# An antibody Fv against UPF0435 protein EV207_11274

The starting design was an antibody Fv that sat against a largely helical, acidic face of UPF0435 protein EV207_11274, from Sporolactobacillaceae. All structures and outcomes here were predicted by a model, and none was tested experimentally.

Target: MDLTVKSNENIEYMLDVIKKKLQLVNQDVLKPDAFSTEFYEELHDIYQLVQKQSTFSIREMEAILDELKTIRQTTA

Starting design: VH: EVQLVESGGGLVQPGGSLRLSCAASGFTLSDYETHWVRQAPGQGLEWVAYINPSDGVTSYADSVKGRFTISADTSKNTAYLQMNSLRAEDTAVYYCARDDYSDEERKYYRDLDYWGQGTLVTVSS VL: DIQMTQSPSSLSASVGDRVTITCRASQSIRNGVAWYQQKPGKAPKLLIYSASTLESGVPSRFSGSRSGTDFTLTISSLQPEDFATYYCQQAFILQSRPTFGQGTKVEIK

Residues are numbered sequentially along each chain. H: and L: mark the heavy and light chains, and residues without a prefix belong to the target.

CDR-H1 and CDR-H3 gathered around R59, with CDR-H3 also reaching A63 and D66. CDR-H2 lay along S57, I58 and E60. CDR-L3 rested on R59, E60 and a patch formed by L49, A63, I64 and E67, while CDR-L1 paired with E67. Each variant was built on the best design so far, called the reference, and compared with it.

## Around R59 and the light-chain patch

The first variant combined H:D99R, H:K107D and L:L94F. H:D99 had formed a salt bridge with R59, H:K107 had paired with D66 and hydrogen-bonded to R59 through its backbone, and L:L94 had packed on L49, A63, I64 and E67. Predicted binding was far weaker, and the model could not place the Fv with confidence. Both charge reversals probably turned attraction into repulsion, which left the effect of the phenylalanine unknown.

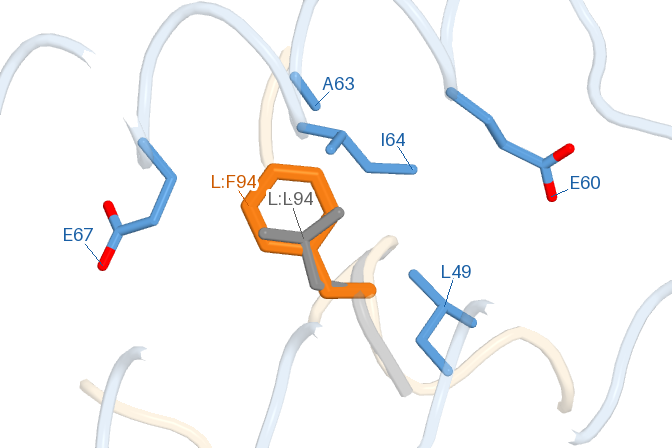
L:L94F near L49, A63, I64 and E67, with the variant laid onto the earlier pose (old side chain gray, new one orange, target residues blue). Only one of the repeated predictions is pictured each time, with dashes for its possible hydrogen bonds; a bond that most other predictions lack is treated as absent in the text.

H:Y101E came with L:S28Y. The tyrosine had packed on R59, whereas the serine had no steady contact. By the model, this variant was less likely to bind, and its pose was uncertain. Glutamate could in principle pair with arginine, but may have been a poor substitute for a ring lying against it. The light-chain substitution could also have contributed.

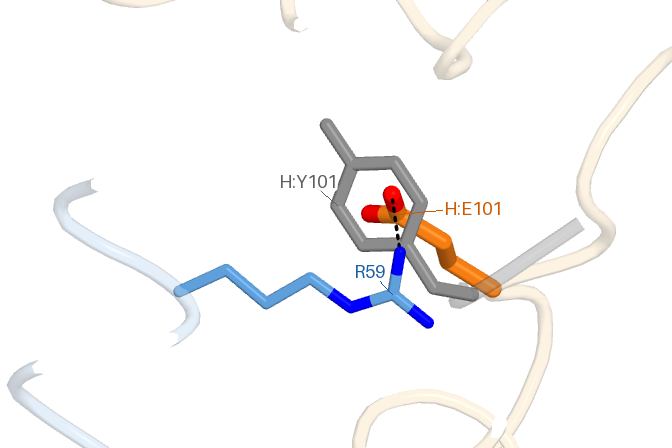
H:Y101E beside target R59.

Next came H:D55E, H:Y101D and L:I93P. H:D55 had touched S57 and hydrogen-bonded to the I58 backbone, H:Y101 had lain against R59, and L:I93 had packed on R59 and E60. The result was weaker predicted binding, with no reliable pose. A longer acid might have overshot the I58 backbone, and the other substitutions removed packing around R59, but these effects could not be separated.

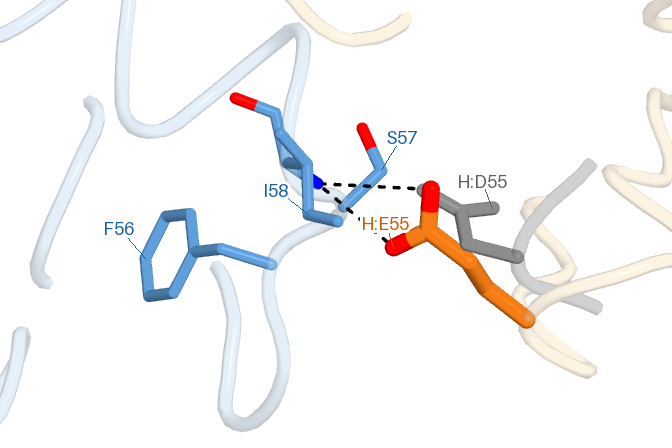
H:D55E beside target F56, S57 and I58.

L:R30I and L:Q95N replaced an arginine that paired with E67 and a glutamine that only grazed D45. Predicted binding fell sharply, and no convincing placement emerged. Losing a positive charge beside an acidic surface seemed the likelier cause, although the shorter amide might have disturbed CDR-L3.

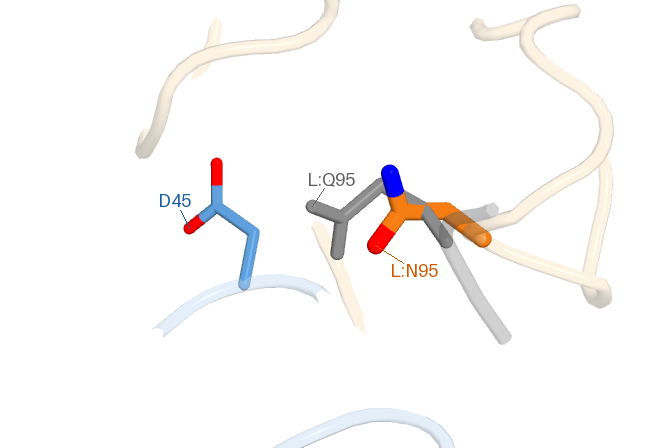
L:Q95N near target D45, with the variant laid onto the earlier pose.

H:Y101D was then paired with L:R30P, changing the ring on R59 and the arginine on E67. The model judged binding less likely. The aspartate packed on R59 and formed a salt bridge with it, but H:E33 stopped packing there, and the proline made no steady contact. The new ion pair apparently did not make up for what the two original side chains had supplied.

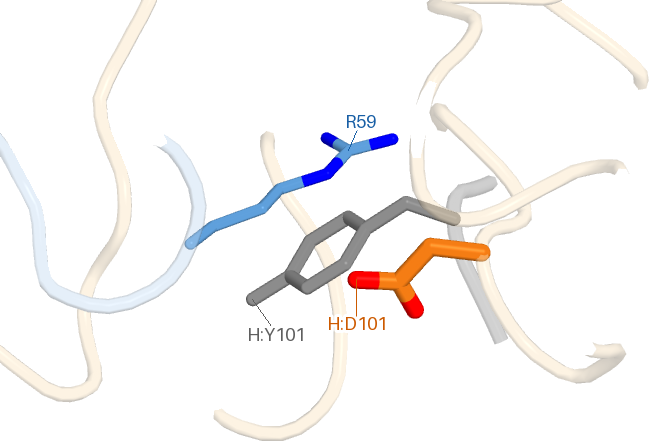
H:Y101D beside target R59.

Another variant carried H:D55W, H:R106K and L:L94M. The original residues had, respectively, contacted S57 and I58, made a backbone hydrogen bond to R59, and covered the patch around A63 and I64. Binding was predicted to be weaker, and the Fv had no well-defined position. Tryptophan could not accept a hydrogen bond as aspartate had, which offered one possible explanation among three simultaneous changes.

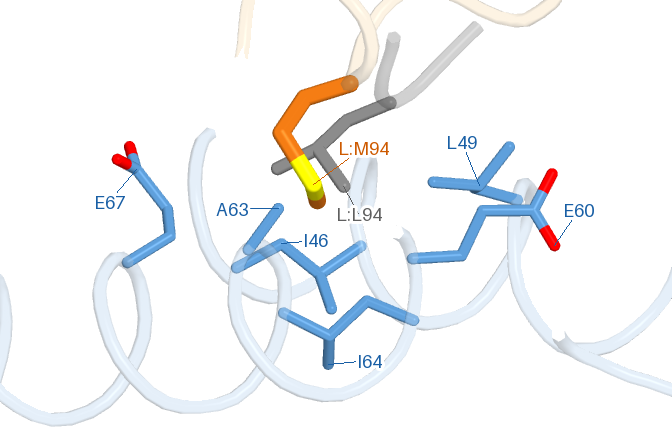
L:L94M among target I46, L49, E60, A63, I64 and E67.

H:E33W and H:Y50R altered a glutamate that packed and paired with R59 and a tyrosine that hydrogen-bonded to E60. This Fv was much less likely to bind, by the model, which gave no trustworthy pose. Removing an acid and adding a base nearby probably made the site less welcoming to R59.

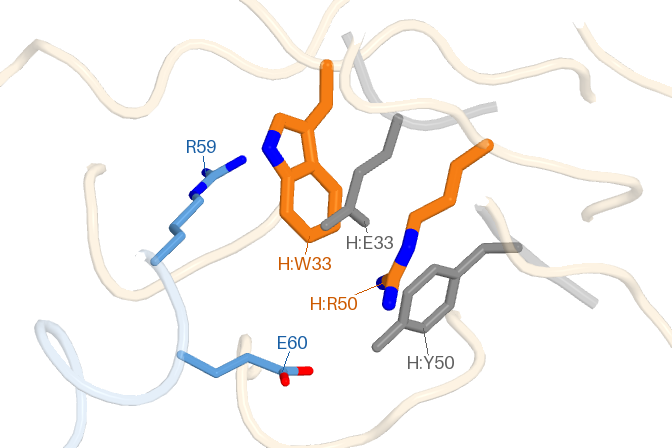
H:E33W and H:Y50R beside target R59 and E60.

H:Y101L changed only the tyrosine lying on R59. Predicted binding weakened. Leucine still packed on R59, and contacts appeared from H:Y108 to E62 and from L:I93 to A63. However, H:E33 lost its packing on R59, H:Y50 its bond to E60, and H:D55 its contact with S57. Together with the acidic replacements, this suggested that the flat aromatic ring suited the arginine better than either a charge or an aliphatic group.

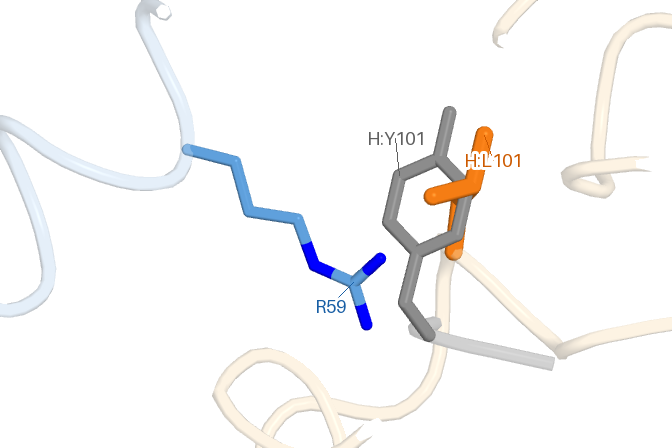
H:Y101L beside target R59, with the old binder laid onto the new pose.

## The Q53–E60 stretch and neighboring helices

H:V57F and L:F92W enlarged a valine that touched S57 and a phenylalanine with no steady contact. Predicted binding was stronger, and this variant became the reference. H:F57 spread across T55, F56 and S57, and L:W92 reached L49. H:D55 shifted its packing from S57 to I58, H:Y108 reached E62, and L:Q27 hydrogen-bonded to K52. The H:Y50 bond to E60 and the L:L94 contact with E67 were lost. The larger rings probably covered more of the target, though neither was tested alone.

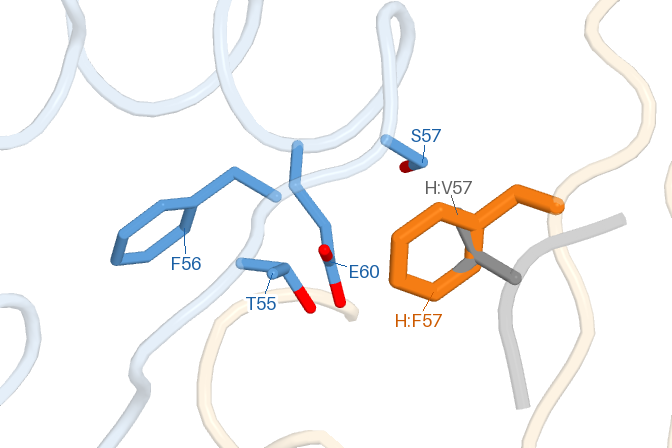
H:V57F beside target T55, F56, S57 and E60.

On that background came H:Y108H, L:I93V and L:S96R. H:Y108 had packed on E62, A63 and D66 and hydrogen-bonded to D66, L:I93 had rested on R59 and E60, and L:S96 had just brushed Q53 and E60. By the model, binding became more likely, and all three substitutions were carried forward. Histidine and valine kept their predecessors' contacts. L:R96 packed against Q53, hydrogen-bonded to it and to the T55 backbone, and formed a salt bridge with E60. L:L94 also reached E60, while H:F57 left T55. The arginine's reach made it the most plausible contributor, without proving its role.

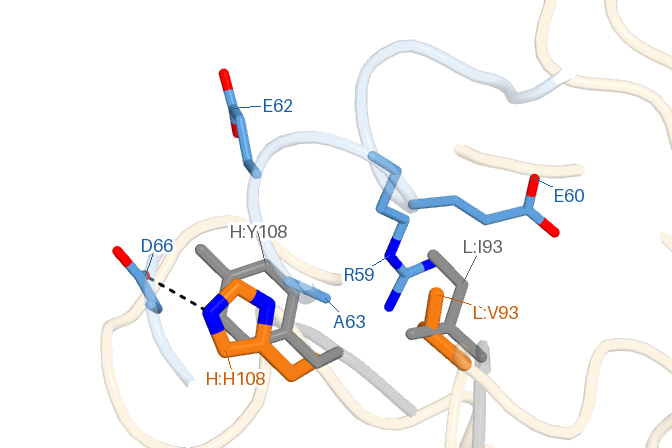
H:Y108H and L:I93V near target R59, E60, E62, A63 and D66.

H:D55Y and H:D99Q replaced two aspartates, one packed on I58 and bonded to its backbone, the other paired with R59. A large drop in predicted binding followed. Tyrosine kept the packing but lost the hydrogen bond, and glutamine offered R59 only a neutral hydrogen bond. H:E33 packing and the H:R106 backbone bond to R59 also disappeared. Staying in contact was apparently no substitute for the charge and geometry of the carboxylates.

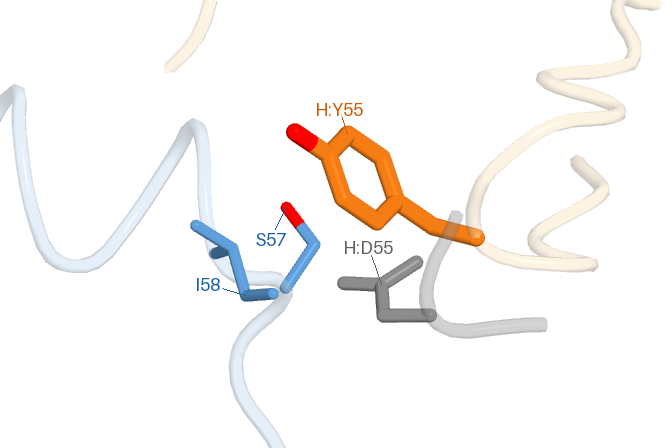
H:D55Y beside target S57 and I58.

L:V93I and L:R96S restored the starting residues where valine touched R59 and E60 and arginine engaged Q53, T55 and E60. The model predicted weaker binding. Isoleucine added a contact with A63 and H:F57 regained T55, but serine scarcely reached Q53. Since H:H108 remained, the light-chain pair evidently mattered, most likely through the long side chain at L:96.

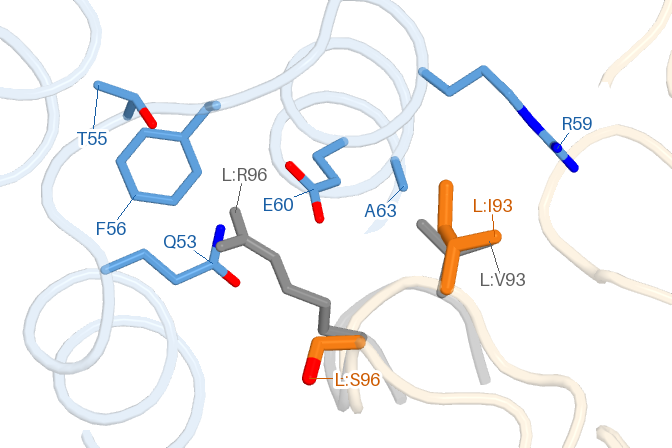
L:V93I and L:R96S near target Q53, T55, F56, R59, E60 and A63.

H:E33K reversed the charge of the glutamate that packed and paired with R59. On its own it made predicted binding far weaker and left the pose unresolved. Lysine presumably repelled the arginine. As with H:E33W, the salt bridge was no longer possible, pointing to a need for an acid here.

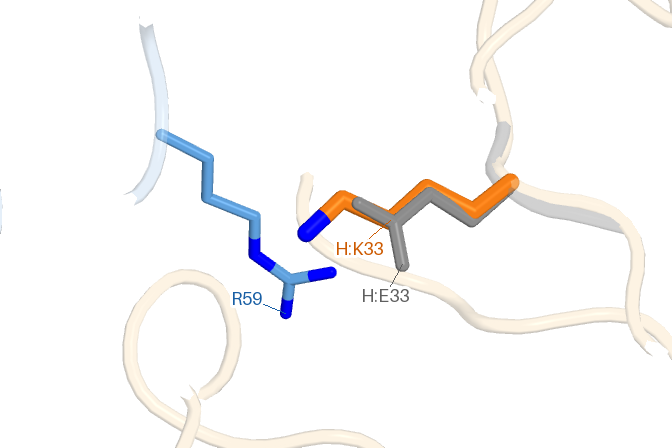
H:E33K beside target R59, with the variant laid onto the earlier pose.

H:Y109V and L:R96Y changed a tyrosine whose backbone bonded to R59 and the arginine spanning Q53, T55 and E60. Predicted binding stayed about the same, so the reference was retained. Valine preserved the backbone bond. L:Y96 packed on L49, K52, Q53, F56 and E60 and hydrogen-bonded to the L49 backbone. H:Y50 and H:R110 engaged E60 as L:L94 left it, and H:F57 touched T55. Broad aromatic packing, with other residues taking up E60, seemed able to stand in for the arginine.

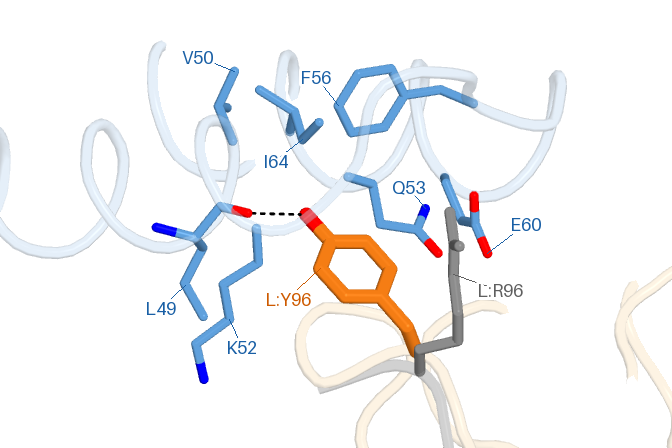
L:R96Y among target L49, V50, K52, Q53, F56, E60 and I64.

## CDR-L3 and the acidic rim

L:L94P replaced the leucine that now rested on E60, A63 and I64. The variant was more likely to bind, by the model, and became the reference. Proline packed on L49, A63 and I64, an entirely nonpolar set. L:R30 gained a salt bridge with D45, packing on E42 and a hydrogen bond to its backbone, while H:D55 packing on I58 and the H:R106 bond to R59 were lost. The compact, rigid residue may have seated the light chain better. That would fit the earlier variants with bulkier phenylalanine and methionine, although both carried other substitutions.

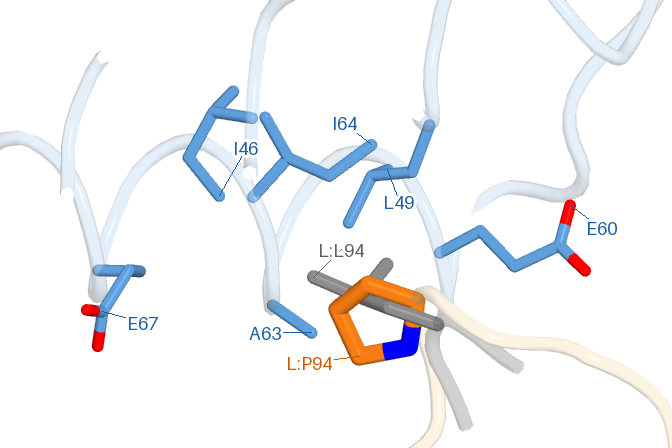
L:L94P among target I46, L49, E60, A63, I64 and E67.

H:S102E put an acid at a CDR-H3 position with no steady target contact. There was little change in predicted binding, and the substitution was not kept. The glutamate also stayed clear of the target. H:D100 gained a backbone hydrogen bond to R59 and H:K107 lost its salt bridge with D66, changes that may have offset each other.

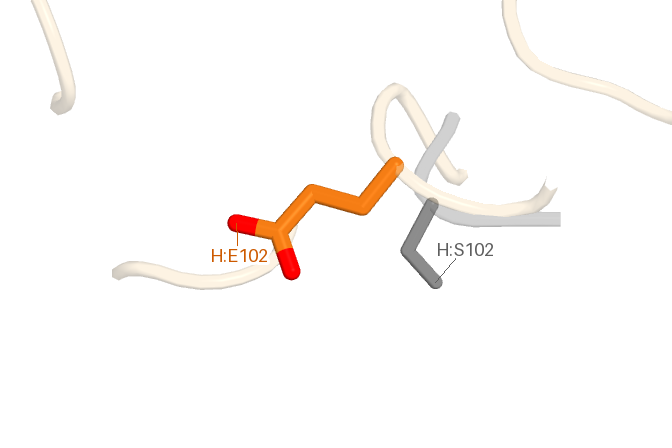
H:S102E, with no target residue close enough to be drawn.

L:R30W replaced the arginine that paired with D45 and E67, packed on E42 and E67, and bonded to the E42 backbone. Predicted binding was weaker. Tryptophan packed on E42, I46 and E67 but made none of those polar links. New contacts from H:D100 to R59, L:S28 to D45 and L:P94 to Q53 came at the expense of those from H:D55 to I58, H:F57 to F56 and H:K107 to D66. Consistent with the isoleucine and proline variants, this acidic rim appeared to prefer a positive charge to hydrophobic cover.

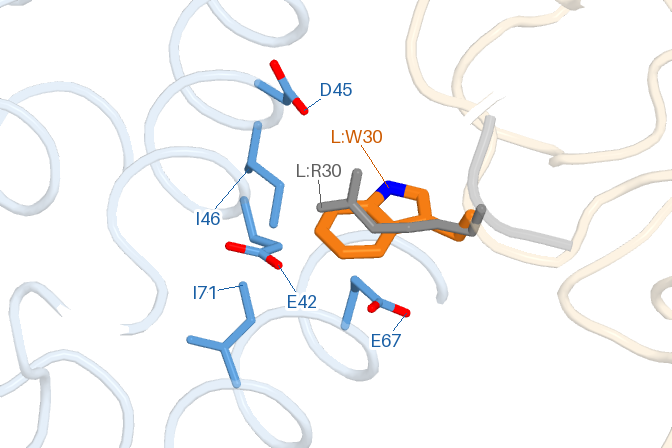
L:R30W among target E42, D45, I46, E67 and I71.

## What the target favored

The best design overall was the L:L94P variant, which also carried H:V57F, H:Y108H, L:F92W, L:I93V and L:S96R. Its predicted binding was far stronger than that of the starting design, and its interface was modelled with confidence.

Final design: VH: EVQLVESGGGLVQPGGSLRLSCAASGFTLSDYETHWVRQAPGQGLEWVAYINPSDGFTSYADSVKGRFTISADTSKNTAYLQMNSLRAEDTAVYYCARDDYSDEERKHYRDLDYWGQGTLVTVSS VL: DIQMTQSPSSLSASVGDRVTITCRASQSIRNGVAWYQQKPGKAPKLLIYSASTLESGVPSRFSGSRSGTDFTLTISSLQPEDFATYYCQQAWVPQRRPTFGQGTKVEIK

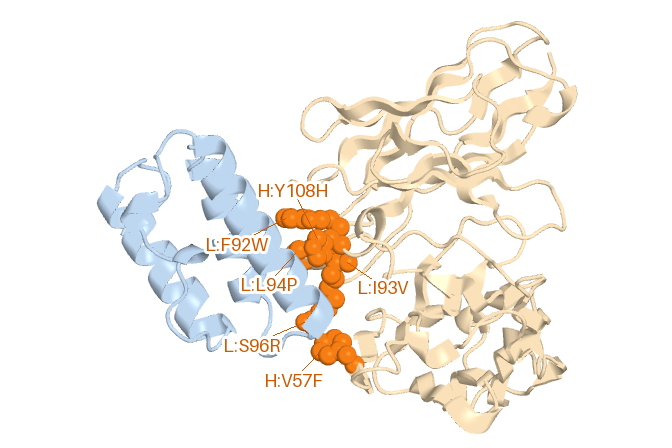
The whole final complex, with the target pale blue, the binder pale orange and side chains that differ from the start as orange spheres.

The predictions favored enclosing R59 with acids at H:33 and H:99, a tyrosine at H:101, and backbone hydrogen bonds from H:107 and H:109. The acidic surface around it suited arginine at L:30, facing D45 and E67, and lysine at H:107, facing D66. L:96 called for a side chain large enough to reach Q53 and E60, with arginine and tyrosine both workable.

The nonpolar patch of L49, A63 and I64 favored a compact proline at L:94, with tryptophan at L:92 alongside. Phenylalanine at H:57 covered F56 and S57, next to a short aspartate at H:55 bonded to the I58 backbone. Histidine at H:108 and valine at L:93 fitted, though neither was isolated.

The changes to avoid, by these predictions, were putting positive charge in place of the acids around R59, removing the H:101 ring, lengthening or enlarging H:55, shrinking L:96 to serine, and trading the L:30 arginine for a nonpolar residue.